The target is a type III secretion system chaperone from Citrobacter.

Target sequence: MKYINSINMLLSDLGKYIDCKDLTLNNNGSTFVFLSDMLFSFILSDEDENYQRELICIIHIAPLPKRNDEISRNLLIQLLQGNHAWSNTGGGILGFDDQTGFICLSLRLNPLQQTTEIFSAKIARLYQIASEYKSRLAVENSTAVTHY

Starting antibody Fv, numbered sequentially along each chain: VH: DVQLQESGPSLVKPSQTLSLTCSVTGDSIPRGDLSWIRKFPGNRLEYMGYVLFGVLIYYNPSLKSRISITRDTSKNQYYLDLNSVTTEDTATYYCANYLGEYWGQGTLVTVSA VL: DIVLTQSPATLSVTPGNSVSLSCRASQSVWSSLHWYQQKSHESPRLLIKAASILLSGIPSRFSGSGSGTDFTLSINSVETEDFGMYFCQQSNNDPYTFGGGTKLEIK

Predicted complex (target, then binder):
């Protein structure tokens, strides 16, 4: 109850900046919004052994490009370099979501320790970083779509 | 449809603060993402800074601590303050959304004694 | 800061001919390179984002290519309304920077 209320306050305030009315958790403890063609997911974690819960923020950046041995290897190295000591992830983690086939940037945070301003600034930073990685991953899926 | 318009003084004396307003009319800027850019005589463009989601602010280090970008969400306005101006700050000042899709008309500001 | 070097500084062309404008970055900006047009007494106009994505409402004679450090804006069959300044801009690293511009003028 207190986690849900705190998260919904944070999400409601974020919604003002991203023109998304009714940004609140659904019955399963999750919600999503599209920003600049990237899916942003917000998920209330399960309770841990200390009865603590986290908010998981996931940005789905772009699908993994079709395989080209040299390009794919360089891309994966760049993603790993970004993760190294959190040097270019804004405190988050780059990863691959096997269910969607997307490269993602995710962040875990304690919703009870966030002000609405701090939370929205963290999401804005993740958005900025995700957009940079999206530019690096650009265009490969457009050649995979056969129009004819 | 989003429309941006810069307003403020066209003449500022050296050492004073240059203050400009960007007014947003029509639709709101997506995510409140706004940038300030200036064009010097001689066609050199400089990215001064931006605000994302109305809360994440970045300033170009070339402007050091002289620059301030703020907003008033109730008036749908964004503000640029540049302190301690010199004649080298003479430029046309633009506001634009962060992605560069919508630009104001620009306002020429001359810094002269 | 990432320096963007545009060449040539001035390009004279007869309408109907095609041209290519170059932008070279001092270090990789990946695909975070954007092209603007600015005509006299007008605001900049975004033509191409992310190296190759043409904005809605921009004529299809404009195209962009490149990644990393070397980028090209191409205009097939230049029209009289295309004359003016062209700037590249990178958004890979803060501070974001612009190139020095290429002036496209009538021959």
């Amino acid at each position: 109850m207190k986690y849900i209320n705190s998260i919904n306050m944070l999400l409601s305030d974020l919604g003002k900046y991203i023109d998304c009315k009714d940004l609140t958790l659904n019955n399963n403890g999750s919600t999503f919004v599209f920003l600049s063609d990237m899916l942003f997911s917000f998920i209330l974690s399960d309770e841990d052994e200390n009865y603590q819960r986290e908010l998981i923020c996931i940005i789905h950046i772009a699908p993994l490009p079709k395989r080209n041995d040299e390009i794919s290897r360089n891309l994966l190295i760049q993603l790993l370099q970004g993760n190294h000591a959190w040097s270019n992830t804004g405190g988050g983690i780059l990863g691959f979501d096997d269910q969607t086939g997307f490269i993602c940037l995710s962040l875990r945070l304690n919703p009870l320790q966030q002000t609405t301003e701090i939370f929205s600034a963290k999401i804005a930073r993740l958005y900025q970083i995700a957009s940079e990685y999206k530019s690096r991953l650009a265009v490969e899926n457009s050649t995979a779509v056969t129009h004819y | 449809d989003v429309q941006l318009q810069e307003s403020g003084p066209s003449l500022v004396k050296p050492s004073q603060t240059l203050s400009l307003t960007c007014s947003v009319t029509g639709d709101s800027i997506p995510r409140g993402d706004l940038s300030w850019i200036r064009k010097f005589p001689g066609n050199r463009l400089e990215y001064m800074g931006y605000v994302l989601f109305g809360v994440l602010i970045y300033y170009n280090p070339s402007l050091k601590s002289r620059i301030s970008i703020t907003r008033d969400t109730s008036k749908n306005q964004y503000y640029l303050d540049l302190n301690s101006v010199t004649t080298e700050d003479t430029a046309t000042y633009y506001c634009a959304n962060y992605l560069g899709e919508y630009w104001g008309q620009g306002t020429l500001v001359t810094v002269s004694a | 800061d990432i320096v963007l070097t545009q060449s040539p500084a001035t390009l004279s062309v007869t309408p109907g001919n095609s041209v290519s404008l170059s932008c070279r970055a001092s270090q990789s900006v990946w695909s975070s390179l954007h092209w603007y047009q600015q005509k006299s007494h007008e605001s900049p106009r975004l033509l191409i984002k992310a190296a190759s994505i043409l904005l809605s409402g921009i004529p299809s004679r404009f195209s962009g290519s490149g990644s990393g450090t070397d980028f090209t804006l191409s205009i097939n069959s230049v029209e009289t309304e295309d004359f003016g300044m062209y700037f590249c801009q990178q958004s890979n690293n803060d501070p974001y920077t612009f190139g020095g511009g290429t002036k496209l003028e009538i021959k």

All structures and binding outcomes here are computed predictions, with no experimental measurements behind them.

## Candidate 1: VH L52→V

Predicted binding after VH L52→V is sharply reduced. In the starting design, this CDR-H2 leucine rests against Q128 on a target helix. With valine, the complex cannot be modelled reliably, perhaps because the shorter side chain falls short of that surface. The starting design remains the running best.

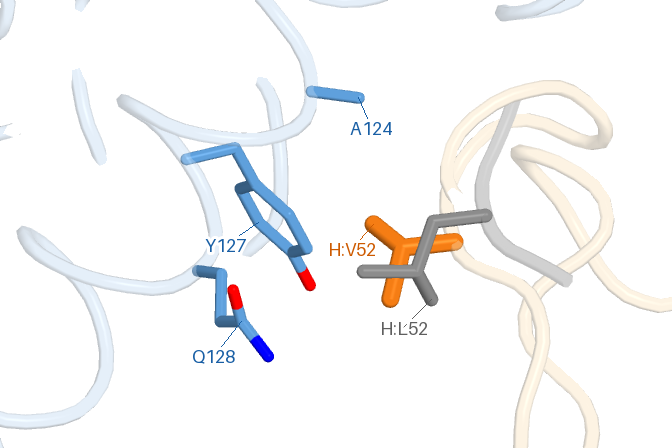
VH L52→V near target A124, Y127 and Q128, with the old side chain gray, the new one orange and target residues blue. These views use one predicted model apiece and draw its polar contacts as dashes; the description keeps to bonds found in a majority of the models.

## Candidate 2: VH L52→Y

If VH L52→Y is applied, binding is expected to drop steeply. The leucine contact with target Q128 gives way to an uncertain binding position. Since both smaller and larger residues fare poorly, the site probably needs leucine's particular shape. L52 stays.

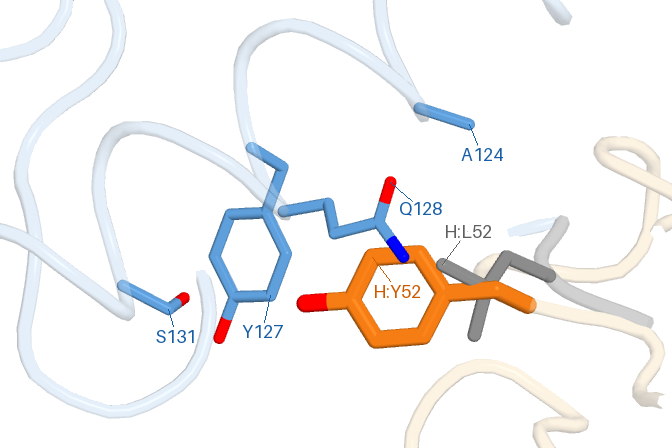
VH L52→Y near target A124, Y127, Q128 and S131.

## Candidate 3: VL N93→S

Under VL N93→S, the modelled interface becomes stronger. Neither residue at this CDR-L3 position touches the target consistently, so the contacts do not explain the gain. This candidate becomes the running best.

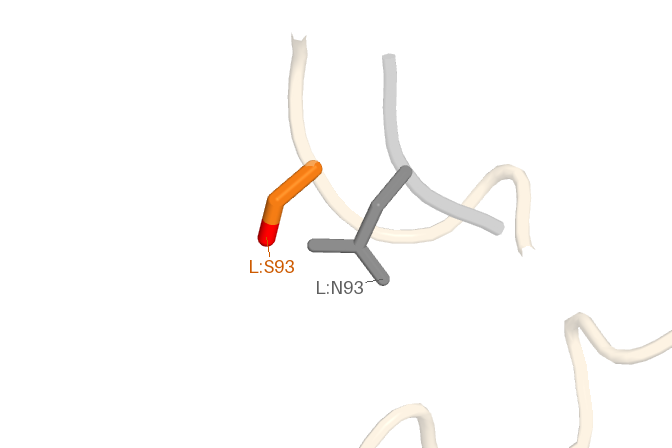
VL N93→S, with no target residue close enough to be drawn.

## Candidate 4: VH Y50→T with VL W30→R, S31→Y and S32→D

After these four swaps, predicted binding is greatly reduced. Beforehand, VH Y50 hydrogen-bonds to target Q128, and VL W30 lies against target Q78 and R136. VL S31 grazes target S135 and V139, while VL S32 has no lasting contact.

The candidate finds no dependable placement. Losing aromatic surface or bringing a positive charge near target R136 could be responsible, but the effects cannot be separated. None of the swaps is kept.

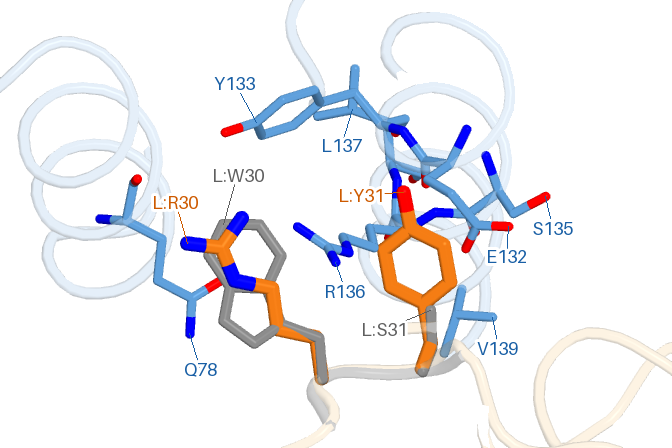
VL W30→R and S31→Y, laid onto the earlier pose near target Q78, E132, S135, R136 and V139.

## Candidate 5: VL S32→G

With VL S32→G, binding is predicted to go down. This CDR-L1 serine has no persistent target contact, yet glycine leaves the docking uncertain. No lost contact accounts for this, though serine may help shape the loop. S32 is retained.

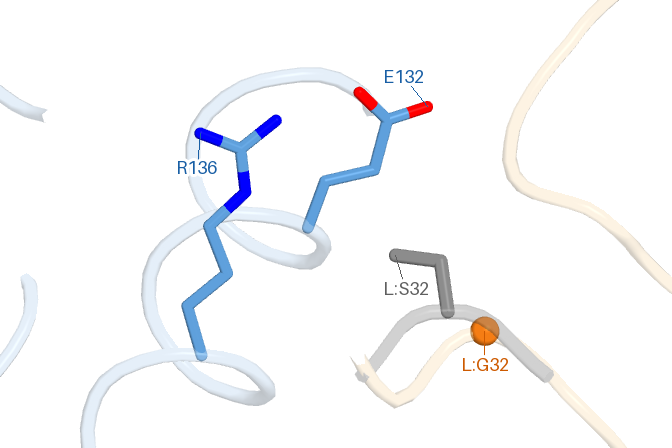
VL S32→G near target E132 and R136.

## Candidate 6: VH I29→K

Under VH I29→K, the computed interface becomes weaker. The CDR-H1 isoleucine does not steadily engage the target, and the lysine variant has no well-defined bound position. The contacts offer no explanation, and the running best is unchanged.

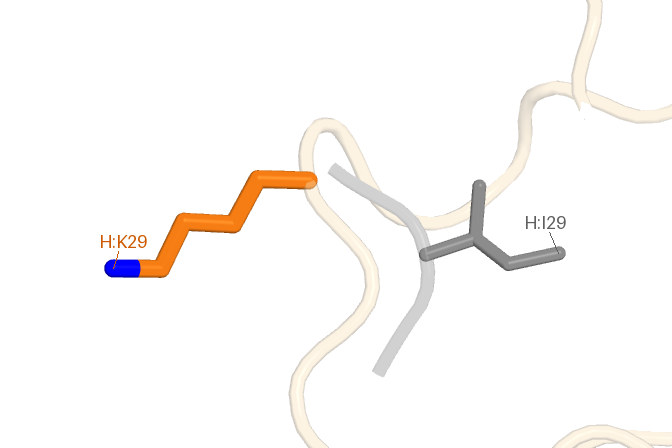
VH I29→K, laid onto the earlier pose, with no target residue near enough to show.

## Candidate 7: VH V55→E and L56→K with VL S31→G and A50→T

Predicted binding after this set of swaps falls sharply. In CDR-H2, VH V55 sits against target Y17, S120 and A121, and VH L56 covers target A121, A124 and R125. VL S31 only brushes the target, and VL A50 makes no regular contact.

The new complex cannot be placed with confidence. Charges on a largely nonpolar patch are a plausible cause, especially lysine beside target R125, although no swap is tested alone. All four are discarded.

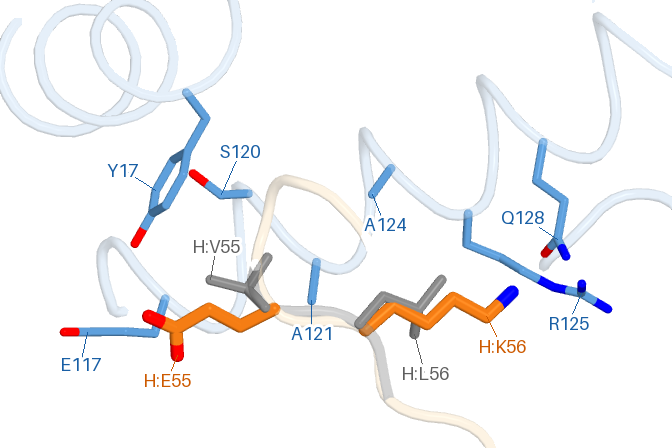
VH V55→E and L56→K, laid onto the earlier pose near target Y17, S120, A121, A124 and R125.

## Candidate 8: VH Y98→F

If VH Y98→F is applied, binding is expected to go down markedly. The CDR-H3 tyrosine only skims target Q128, but removing its hydroxyl leaves no reliable model of the complex. So light a contact does not explain so large a loss. The swap is not adopted.

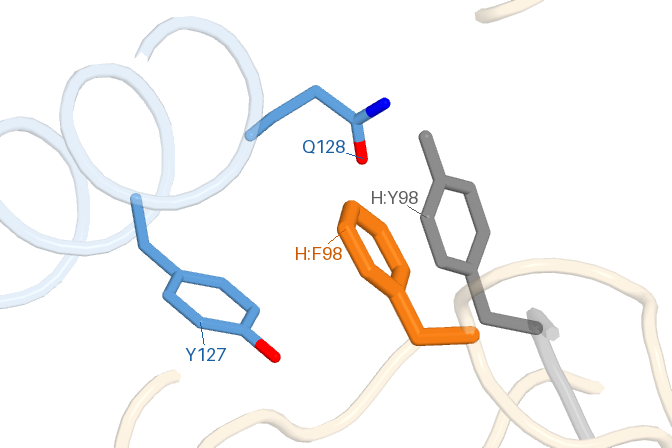
VH Y98→F near target Y127 and Q128.

## Candidate 9: VH D33→N

Under VH D33→N, the predicted interface becomes much weaker. The CDR-H1 aspartate makes glancing contact with target Y127, whereas asparagine leaves the binding position unresolved. The two are similar in size, which suggests that the negative charge or its hydrogen-bond accepting ability matters. D33 stays.

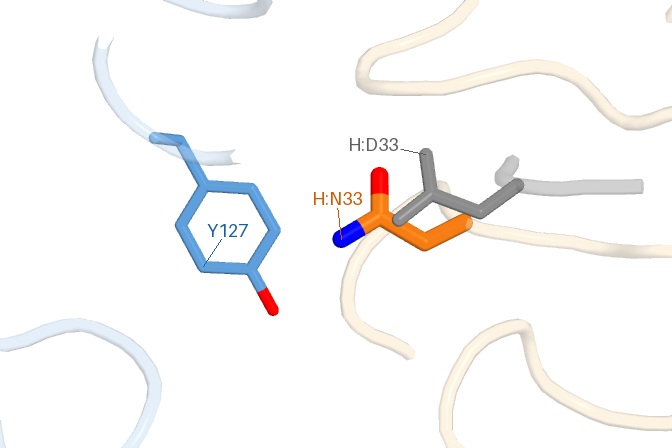
VH D33→N beside target Y127.

## Candidate 10: VH I29→K, L56→Y and L99→G with VL D94→R

Predicted binding after these four swaps is improved. VH Y56 keeps leucine's contacts with target A124 and R125 but gives up A121, and its ring may suit the long arginine side chain. VL R94, in CDR-L3, reaches target Q128, where aspartate had no stable contact. VH positions 29 and 99 lack steady contacts both before and after.

Elsewhere, VH F53 gains contact with target Y17 and L35, and VL W30 with target L75, while VH Y50 loses its hydrogen bond to target Q128. No single swap can be credited from this comparison. All four enter the running best, including VH I29→K, which was unfavorable alone.

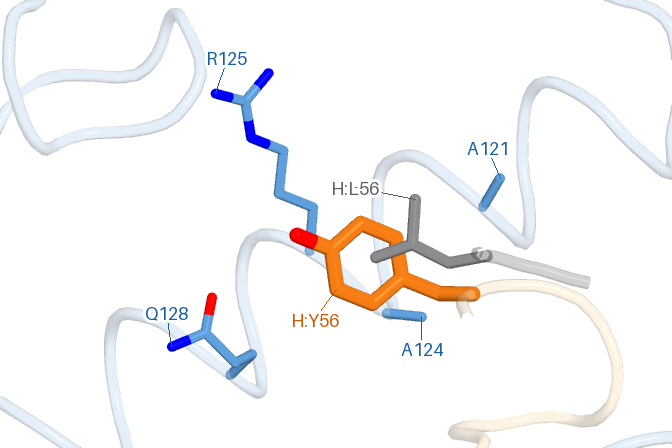
VH L56→Y near target A121, A124, R125 and Q128.

## Candidate 11: VH Y98→F

When VH Y98→F is applied to the new running best, binding is predicted to go up. The tyrosine now leans on target Y127, and phenylalanine keeps that contact while adding target Q128. A ring without a hydroxyl may settle more closely here. The reversal from candidate 8 indicates that the swap's effect depends on the surrounding sequence. F98 is carried forward.

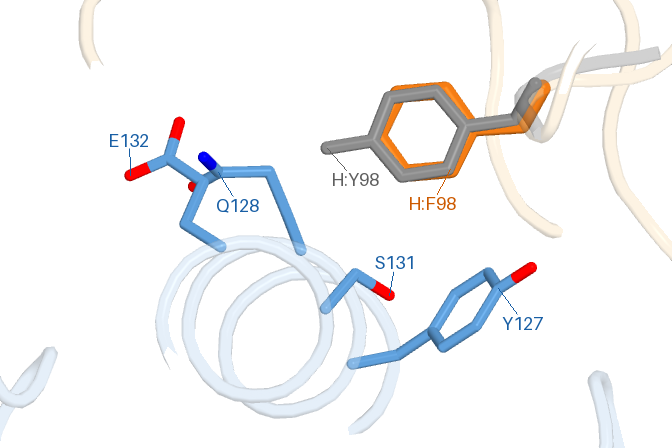
VH Y98→F near target Y127, Q128, S131 and E132.

## Candidate 12: VH F53→M

Under VH F53→M, the modelled interface becomes far weaker. This CDR-H2 phenylalanine nestles in a hydrophobic pocket formed by target L14, Y17, I18, L35, I123, A124 and Y127. Methionine yields no convincing bound structure. Although also nonpolar, its flexible chain probably fills the pocket less well than a flat, rigid ring. F53 is retained.

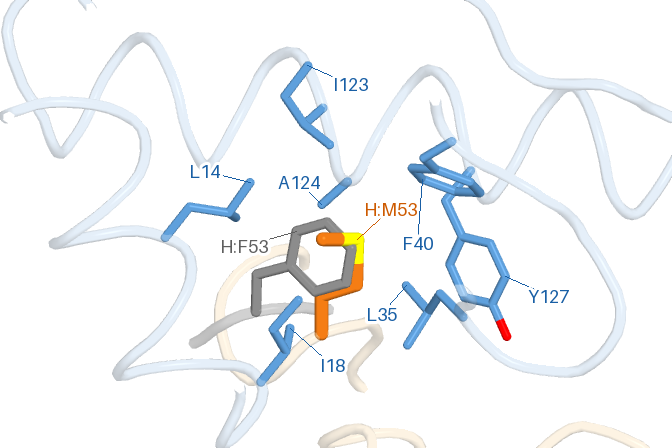
VH F53→M among target L14, I18, L35, F40, I123, A124 and Y127.

## Candidate 13: VH L52→F

Predicted binding after VH L52→F is heavily reduced. Phenylalanine keeps leucine's current contacts with target A124, Y127 and Q128, and VL Y96 gains a hydrogen bond to target Q128. However, VH P30 loses touch with target C20 and V33, and VH R31 loses its backbone hydrogen bond to target I18. The bulkier ring may shift the antibody enough to lift CDR-H1 away. L52 again stays.

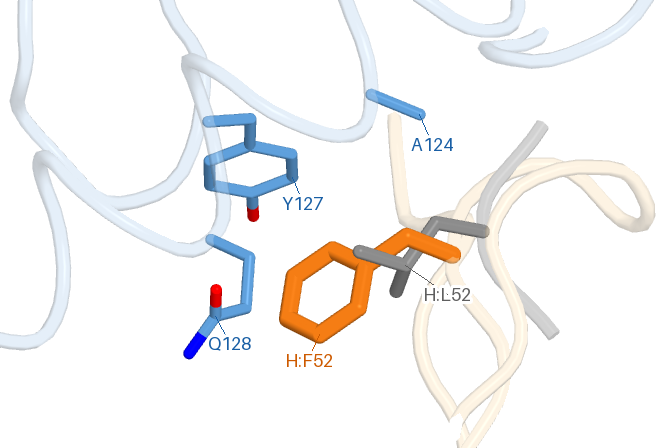
VH L52→F near target A124, Y127 and Q128.

## Candidate 14: VL N92→R

If VL N92→R is applied, binding is expected to fall substantially. The CDR-L3 asparagine hydrogen-bonds to target R136, both through its side chain and through a backbone interaction. With arginine, no clear binding mode emerges. It probably removes a hydrogen-bond acceptor and sets like charges against each other. N92 is kept.

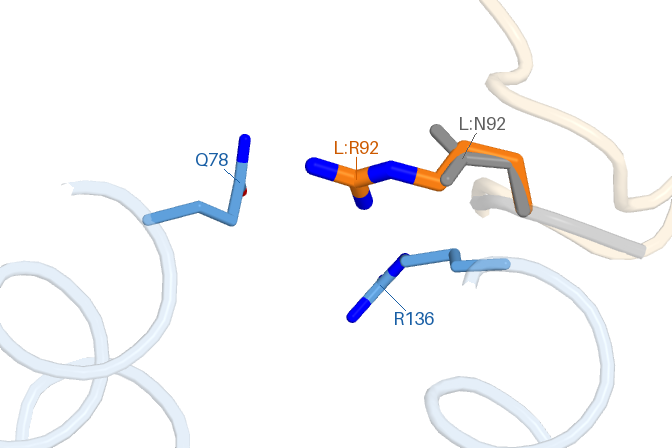
VL N92→R, laid onto the earlier pose near target Q78 and R136.

## Candidate 15: VL R94→D

Under VL R94→D, the computed interface becomes much weaker. Arginine lies along target Q128, and restoring the original aspartate leaves the complex poorly defined. Aspartate likely lacks the reach and may be repelled by nearby target E132. This reversion isolates R94 as important in the current sequence, and it stays.

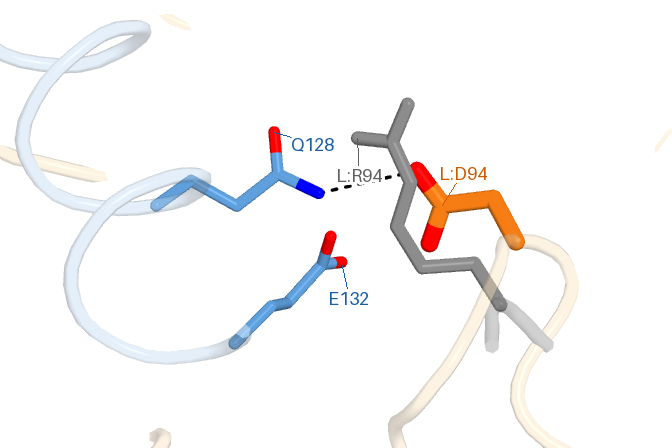
VL R94→D near target Q128 and E132.

## Final design and target preferences

Candidate 11 is the overall best, carrying VH I29→K, L56→Y, Y98→F and L99→G with VL N93→S and D94→R. It is predicted to bind far better than the starting design, and its interface is modelled with moderate confidence.

Final sequence: VH: DVQLQESGPSLVKPSQTLSLTCSVTGDSKPRGDLSWIRKFPGNRLEYMGYVLFGVYIYYNPSLKSRISITRDTSKNQYYLDLNSVTTEDTATYYCANFGGEYWGQGTLVTVSA VL: DIVLTQSPATLSVTPGNSVSLSCRASQSVWSSLHWYQQKSHESPRLLIKAASILLSGIPSRFSGSGSGTDFTLSINSVETEDFGMYFCQQSNSRPYTFGGGTKLEIK

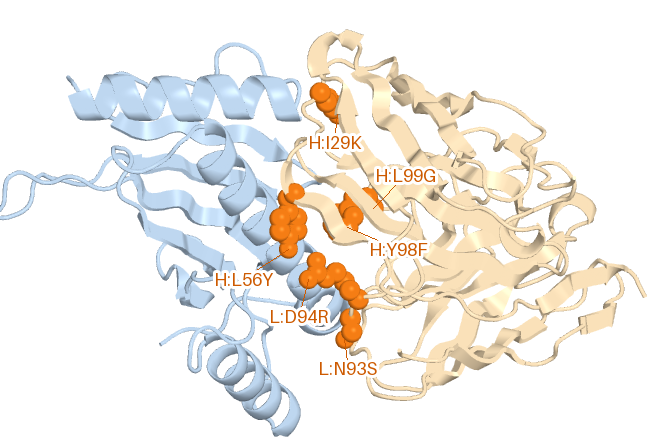
The final complex, with the target pale blue, the binder pale orange and side chains that differ from the start shown as orange spheres.

The predictions favor an aromatic anchor at VH 53, in the pocket between target L14–I18 and I123–Y127, with leucine beside it at VH 52. Uncharged VH V55 and Y56 cover the adjoining helix surface, while VH F98 and the long VL R94 side chain meet target Q128.

Around this core, the models favor complementary polar partners. VH D33 hydrogen-bonds to target Y127, VH R31 and framework R71 form salt bridges with target D19, and VL Y96 hydrogen-bonds to target E132. Target R136 is held by hydrogen bonds from VL N92 and S32 and by the ring of VL W30.

The predictions disfavor resizing VH L52, replacing the VH F53 ring with a flexible chain, neutralizing VH D33, or placing glycine at VL 32, arginine at VL 92 or aspartate at VL 94. Charges at VH 55 and 56 are also suspect, though tested only alongside other swaps.